The target is a Hint domain-containing protein from Paracoccaceae. Its binding site combines a largely hydrophobic helical surface with a loop near the N-terminus and a stretch of loop and helix near the C-terminus.

Target sequence: MFLNHGQAFAQFAPADAAAKPPVLSLPKRQEVNAFKAGTMLETPSGWQTVETLNAGDRVYTLDGGFAELIRIRQHRVAAGSARAIHVPAGSLNNCSDLVLTAGQHVALVEPECETLFQAPCVLAPASALCGFRGITSVVGFSDIEATELTFANEEIVYAQTGALIHVPSGVTDPFFRTLRYGETRALLSMLNRGHCGLDPLGFAPALAA

The starting design is a three-helix minibinder of 78 residues: MSELQEEFLRLVARGKAEEMMEKIREAVEKSGEEPDREFFERFFDELEAELREQLRFLSDEKFRDIMRSLRREFFRRL

Predicted complex (target, then binder):
Amino acid sequence: MFLNHGQAFAQFAPADAAAKPPVLSLPKRQEVNAFKAGTMLETPSGWQTVETLNAGDRVYTLDGGFAELIRIRQHRVAAGSARAIHVPAGSLNNCSDLVLTAGQHVALVEPECETLFQAPCVLAPASALCGFRGITSVVGFSDIEATELTFANEEIVYAQTGALIHVPSGVTDPFFRTLRYGETRALLSMLNRGHCGLDPLGFAPALAA
Amino acid sequence: MSELQEEFLRLVARGKAEEMMEKIREAVEKSGEEPDREFFERFFDELEAELREQLRFLSDEKFRDIMRSLRREFFRRL
């Protein structure tokens, strides 16, 4: 039945002419690219929560040295509209539990990156990390307060001591390769030597025959 | 292409399927409607089209082999 023949893929696009049950709409989630309130970054004065930072403050970065914040924007995302990514202590070299917003990317520094991508590290969407080293995603009961940071240039910062979080410039492409969701899942599967969760039984519909 | 890279590309195809399935799972949860077999057949046609473009550098033969393996794994439990 799934045979081929250039049959239209319209079931994920505007409605086709078939007299079918309603086509499932894929949800739109707001992909927030900002630091959840309470996230600790390092400043010259020590570790500080993101919501207490101001333009002109400096944050320690991967390239060694402090980068100056040129703009800060606060966001509130309604409960149920955004996905939070919970990172247990230790999973990304963080010393304490860390919560990422789904629009954030982490830098992954793994030996496999050099072999697969000819680069020492890659950027991975936080949303694709679920299942890896205990990382989970949640849609919380409360609003997400988040702080958007802007530096003059793209930066990678340390969060809750060793997690590497990418902060894009907004005007130039990232220096490091940004993996797509599927590429991230592939890398994580190879690191775990196992599958990261394709499970059609989670949709176990009553299939005919 | 190395054996490692070939394994990676097979896992990329799986990861794309996982991404699409997660979105479908959420839609099913909100609507309360369960997809039927015909829906999953269309799902794989769409997945194949997206992956064909993403992996356009692969020969048709290698690409079909990857998709055949993925389809087999997906429907094994149905």

All structures and effects on binding described here are computed predictions, not measurements.

At the start, the binder's first helix lays L4, F8 and L11 across a patch that includes target L116, F117, A186 and M190. Binder E18 and E26 form salt bridges with target R185 and R29, respectively, while the other two helices reach target residues such as L24, F203 and L207. Each new design is built on, and compared with, the best so far, called the baseline.

Predicted affinity following F57P/R77Q turns out higher. In the third helix, binder R77 only grazes target D199, whereas the neutral Q77 lightly touches target F203 and A204 in a shifted pose. Binder position 57 lies in a loop and has no steady contact either way. Proline may stiffen that loop, but the contacts do not explain the gain. Both substitutions enter the baseline.

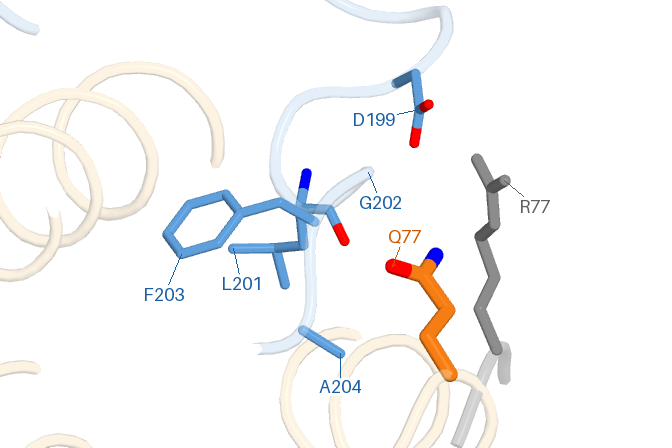
R77Q near target D199, L201, F203 and A204, with the old side chain gray, the new one orange and target residues blue. These views use one predicted model apiece and draw its polar contacts as dashes; the text goes by what most predictions agree on, which may be fewer bonds.

L11I/P57F likely makes this a far looser binder than the baseline. Binder L11 had rested against target A186, S189 and M190, and the variant cannot be placed reliably. Since P57F merely restores the starting residue, suspicion falls on isoleucine, whose branch near the backbone may fit this helical patch poorly.

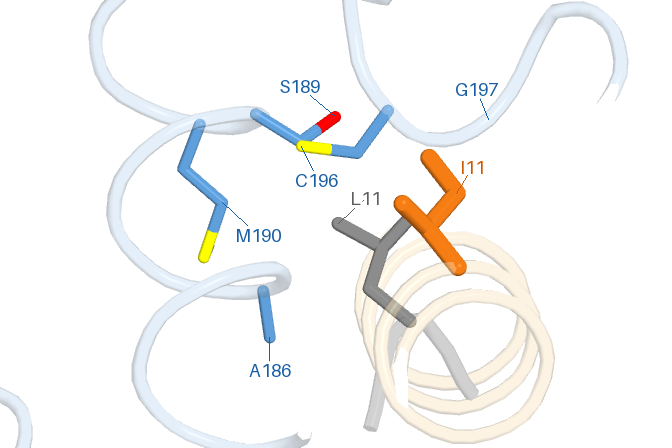
L11I laid onto the earlier pose, beside target A186, S189 and M190.

The binder bearing E19D/E34R is predicted to fall far short of the baseline. Binder E19 had leaned on target Y181, and E34, in a loop, had brushed target A208. Neither replacement holds a steady contact, and the binder docks differently. Aspartate's shorter reach and the loop's charge reversal are both possible causes.

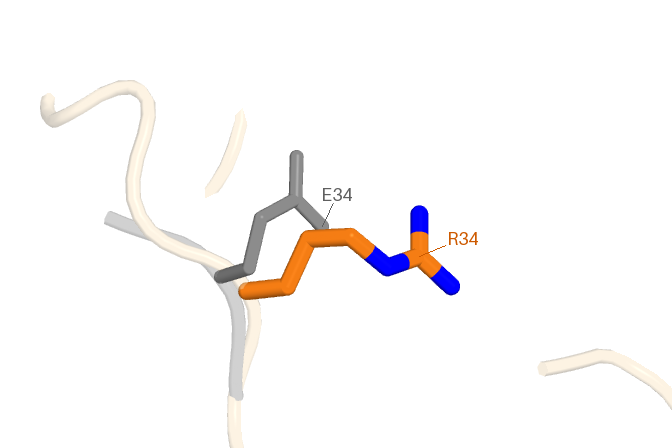
E34R, with the old binder laid onto the new pose and no target residue close enough to draw.

For V12P/K23E/E38Q, the prediction is greatly reduced binding. Binder V12 had sat against target G182 and E183, binder K23 had skimmed target L26 and P27, and binder E38 had no steady partner. No dependable pose remains. Proline lacks the backbone hydrogen bond donor a helix needs and may distort the first helix, though its effect is not isolated.

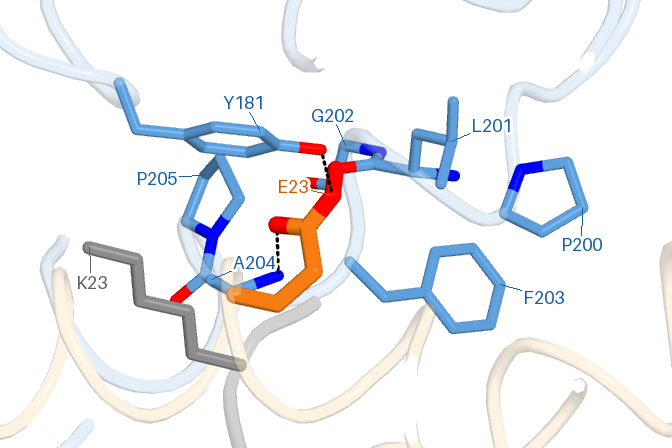
K23E, shown with target Y181 and P200 through P205.

As for F8W/L11I, the binder ends up binding much worse in the model. Binder W8 keeps the phenylalanine's neighbors and adds a hydrogen bond to the backbone of target E183, but binder I11 loses target S189 and the docking changes. An added hydrogen bond is thus no guarantee of improvement. L11I has now featured in two large losses, although never alone.

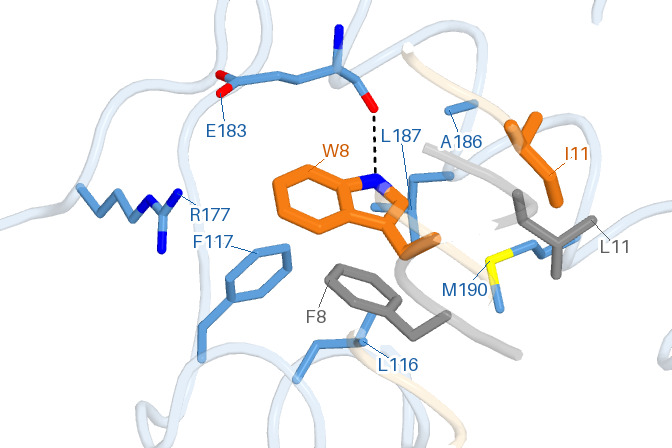
F8W/L11I among target L116, F117, E183, A186, L187 and M190.

Computed affinity after M21S/P35F/D36V is far lower, with no reliable pose. Binder M21 had contacted target F203, and binder P35 had contacted target L24; binder D36 had no lasting contact. Serine removes hydrophobic surface, while the other two substitutions may reshape the loop after the first helix. Either effect could matter.

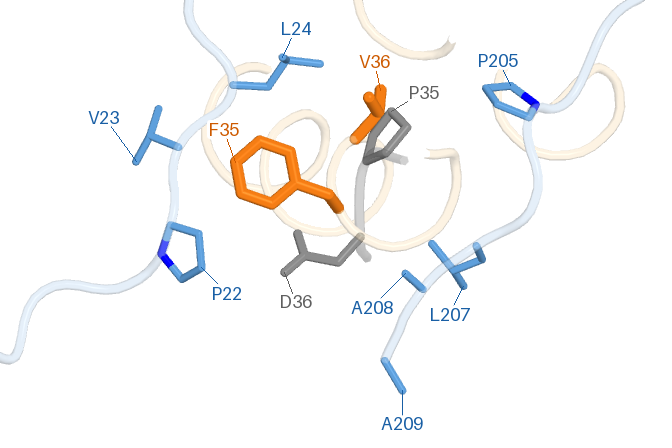
P35F/D36V laid onto the earlier pose, near target P22, V23, L24 and L207.

V12T/M21F is expected to make the binder tighter than the baseline. Threonine resembles valine in shape, and binder T12 keeps the contacts with target G182 and E183 while offering a hydroxyl that may suit this polar spot. The pose shifts, and binder F21 gives up methionine's contact with target F203 without gaining a steady partner. The contacts leave the source of the gain unclear. Both substitutions are carried forward.

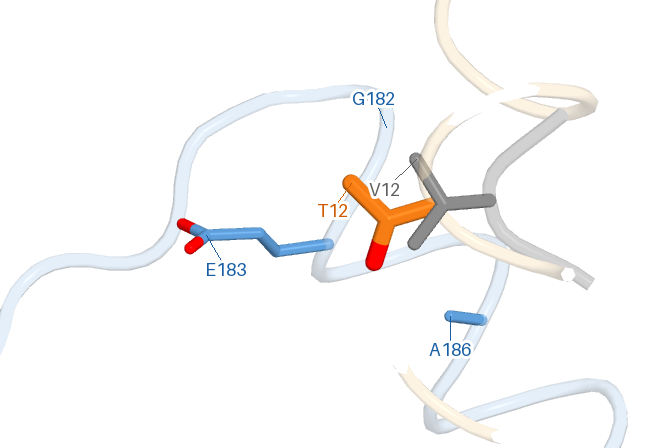
V12T beside target G182, E183 and A186.

The design carrying G15R/E26K badly underperforms the baseline in the prediction and finds no trustworthy pose. Binder G15 had lain just against target Y181, G182 and R185, where arginine would add bulk and a like charge. Binder E26 had paired with target R29, which lysine would tend to repel. Crowding and repulsion are both plausible explanations.

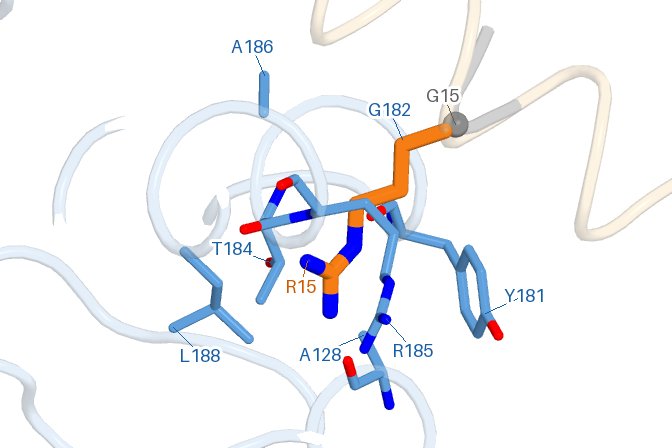
G15R laid onto the earlier pose, near target Y181, G182, R185 and A186.

With L4Y/E26Q, the predicted call is essentially no change in binding, so the baseline stays. Binder Y4 covers target T115, L116 and M190 just as leucine did, while binder Q26 loses the salt bridge to target R29. That bridge may be dispensable, unless tyrosine makes up for its loss.

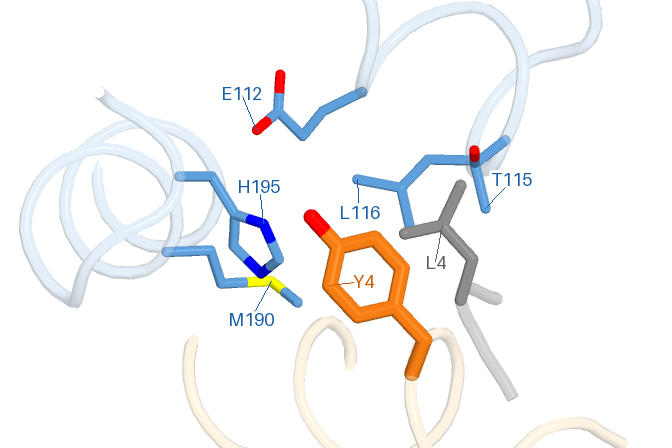
L4Y beside target T115, L116 and M190.

Given A27M/E33W/F39I, the binder is modelled to bind about as well as before. Binder M27 meets target P27 more fully than alanine did, binder I39 retains target L24, and binder position 33 still has no steady contact. The shifted pose also brings binder F43 against target L26. The extra packing yields no clear net benefit, and the substitutions are not kept.

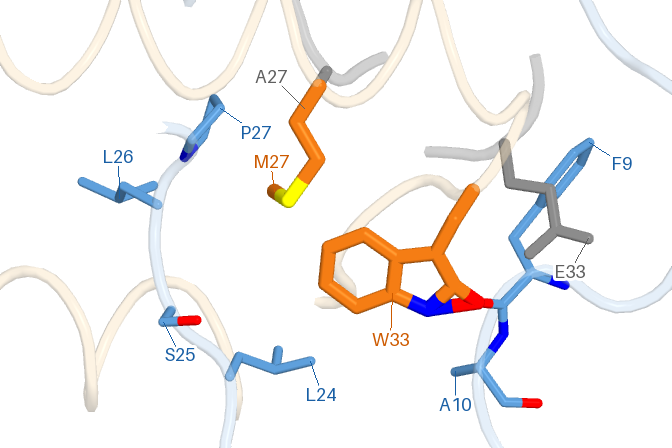
E33W and A27M, with the old binder laid onto the new pose, near target F9, A10 and L24 through P27.

Predicted affinity following L4V/Q54M is about unchanged. The smaller binder V4 keeps target L116 but lets go of T115 and M190, and binder M54 lies against target R180 as glutamine did. Binder position 4 therefore seems tolerant of different side chain sizes. The baseline stands.

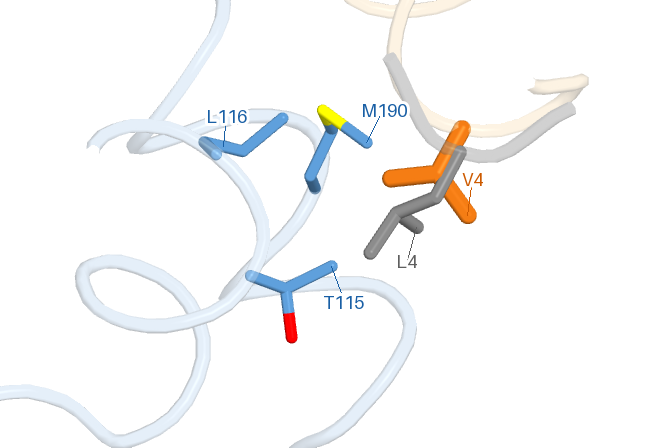
L4V with target T115, L116 and M190.

F8G/F39E likely leaves a much looser binder, with no credible pose predicted. Binder F8 had nestled among target L116, F117, E183, A186, L187 and M190; glycine removes that packing and favors helices poorly. Binder E39 puts a charge where a ring had met target L24. Lost hydrophobic contact is a reasonable explanation at either position.

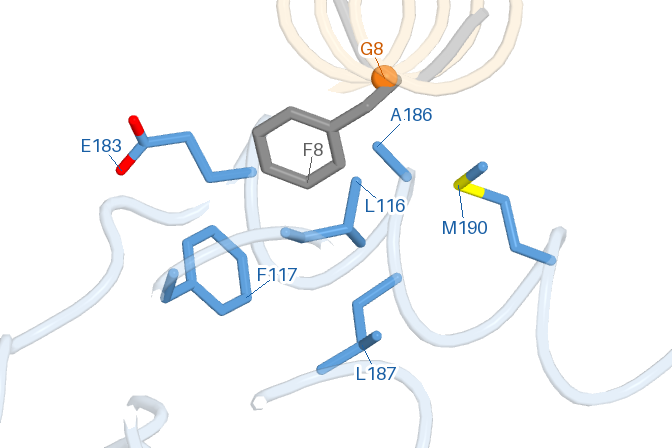
F8G laid onto the earlier pose, among target L116, F117, E183, A186, L187 and M190.

The binder bearing A27I/R42M is computed to underperform the baseline. Binder I27 rests on target L26 and P27, where alanine had only grazed P27. Binder M42 reaches target A18, A19 and K20, whereas arginine had no steady partner. The pose shifts, and these added contacts do not account for the loss.

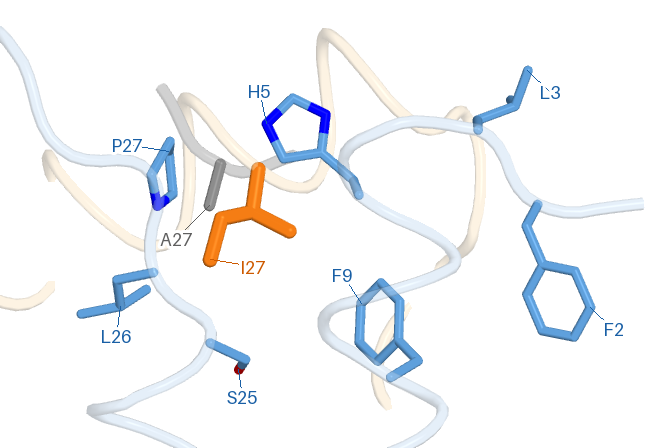
A27I near target F9, S25, L26 and P27.

For E19R/A27L, the predicted call is sharply reduced binding. Binder R19 still meets target Y181, but the docking is different, and binder position 27 trades a light touch on target P27 for one on target F12. Reversing a charge near the target's arginines may contribute. Enlarging binder A27 has also brought no net gain in any combination tried.

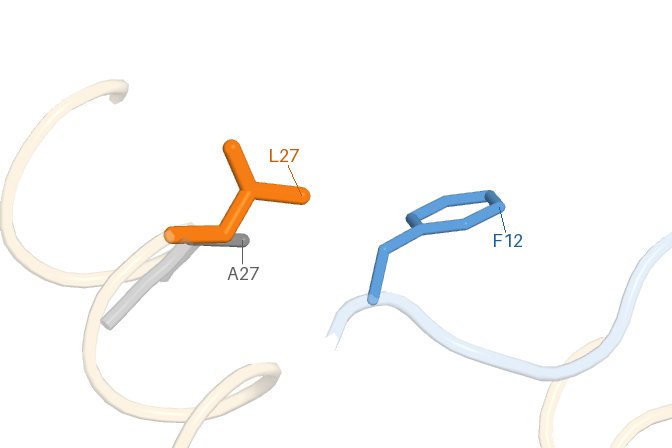
A27L near target F12, with the old binder laid onto the new pose.

As for R14A/K23L/F43R, the binder ends up with better predicted binding. Binder R14 had no steady contact, but A14 fits against target F203 and A204. Binder L23 extends lysine's contact with target L26 to P27 and R29, and binder R43 gains target L26. In the shifted pose, binder L11 reaches target A204 and binder A17 reaches target F203, although binder E18 approaches the like-charged target D199. Plausibly, alanine lets the target's C-terminal segment draw closer while leucine suits its N-terminal loop. All three substitutions join the baseline.

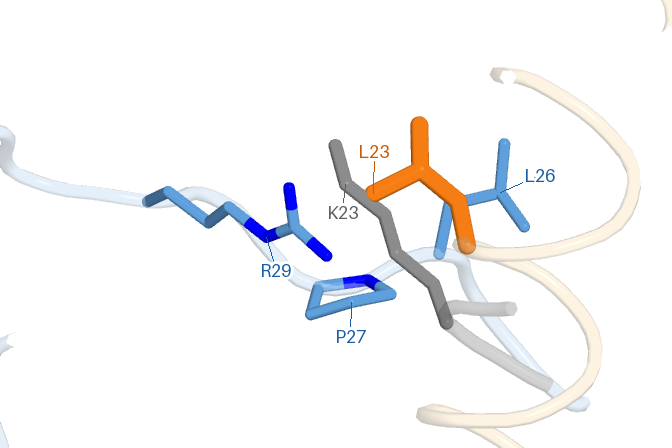
K23L beside target L26, P27 and R29.

Modelled affinity following A13Q/L70M turns out far lower, and the binder cannot be placed with confidence. Binder A13 had just touched target L207, and binder L70, in the third helix, had pressed against target F203 and L207. A larger polar residue or a more flexible one may unsettle this hydrophobic cluster.

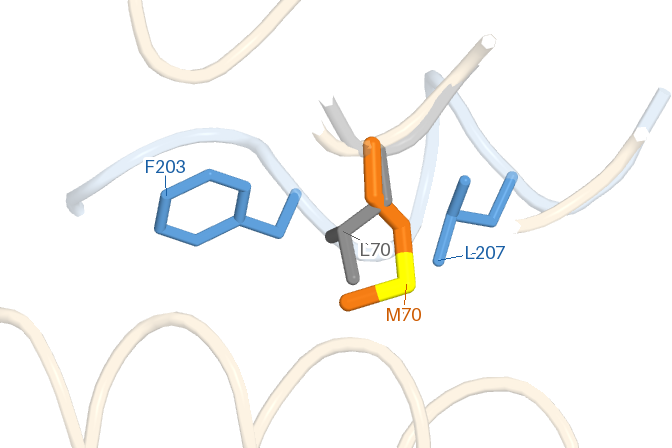
L70M laid onto the earlier pose, beside target F203 and L207.

G15L/L70I is expected to make the binder far looser than the baseline. Binder L15 contacts target R185, A186 and D199, where glycine had only skimmed the surface, but the salt bridge from binder E18 to target R185 disappears. Binder I70 keeps target L207 and loses F203. Bulk at position 15 may displace the bridge, and the altered packing at 70 may add to the cost.

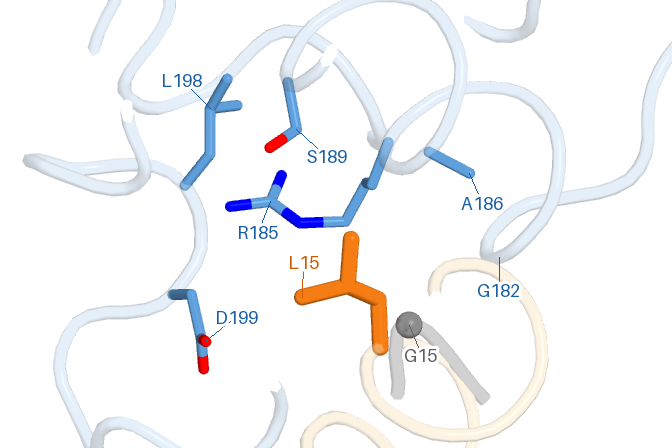
G15L among target G182, R185, A186 and D199.

The design carrying A14L/P35F is predicted to perform below the baseline. Binder L14 keeps target F203 but loses A204, and binder F35 exchanges proline's contact with target L24 for a glancing one with target F12. Binder A17 also parts from target F203, and binder L23 from target P27. This fits the idea that a small residue at 14 permits close approach, though the loop substitution may share the blame.

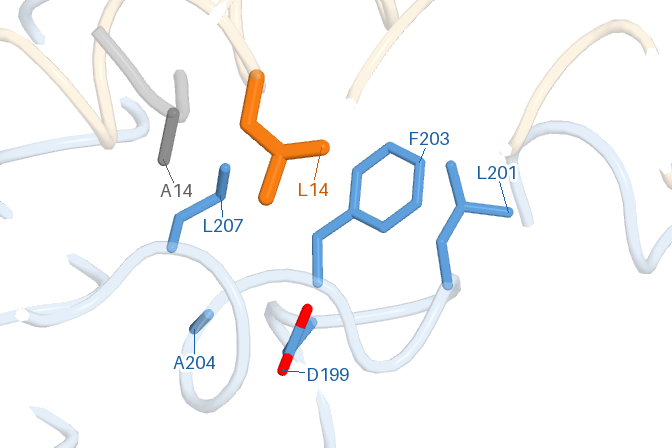
A14L near target D199, L201, F203, A204 and L207.

The best design overall carries V12T/R14A/M21F/K23L/F43R/F57P/R77Q. Its interface is confidently modelled, and it is predicted to bind far better than the start. Here binder F21 and Q77 both rest against target L201, with Q77 also hydrogen bonding to its backbone.

Final sequence: MSELQEEFLRLTAAGKAEEMFELIREAVEKSGEEPDREFFERRFDELEAELREQLRPLSDEKFRDIMRSLRREFFRQL

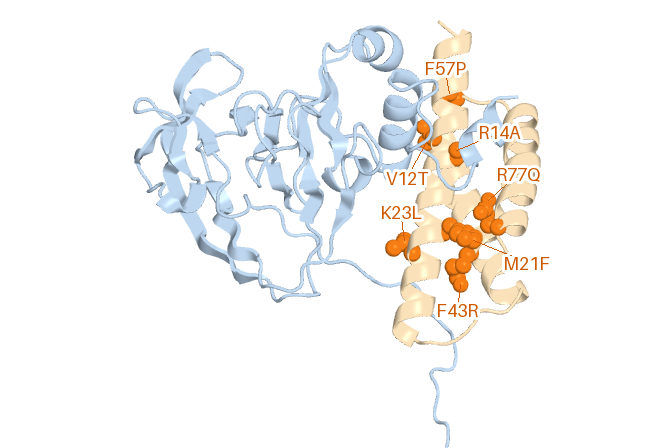
The whole final complex, with the target pale blue, the binder pale orange and side chains that differ from the start as orange spheres.

The predictions favor a binder whose first helix presents a hydrophobic face, with F8 and L11 covering the patch around target L116, F117, A186 and M190, and more latitude at binder position 4. They favor small residues at binder positions 13 to 15, and leucine at 70 against target F203 and L207. Along the target's loop from L24 to R29, the preferred design packs binder L23, P35, F39 and R43. Its polar contacts include binder T12 beside target E183 and binder E18 paired with target R185, while the bridge from binder E26 appears less essential.

Because substitutions always come in groups here, the warnings are inferences. The predictions argue against proline within the first helix, removing the ring at binder position 8, isoleucine at 11, bulk at 15, positive charge at 19 or 26, and phenylalanine at 35. They favor a close fit on the existing patches over simply adding larger side chains and more contacts.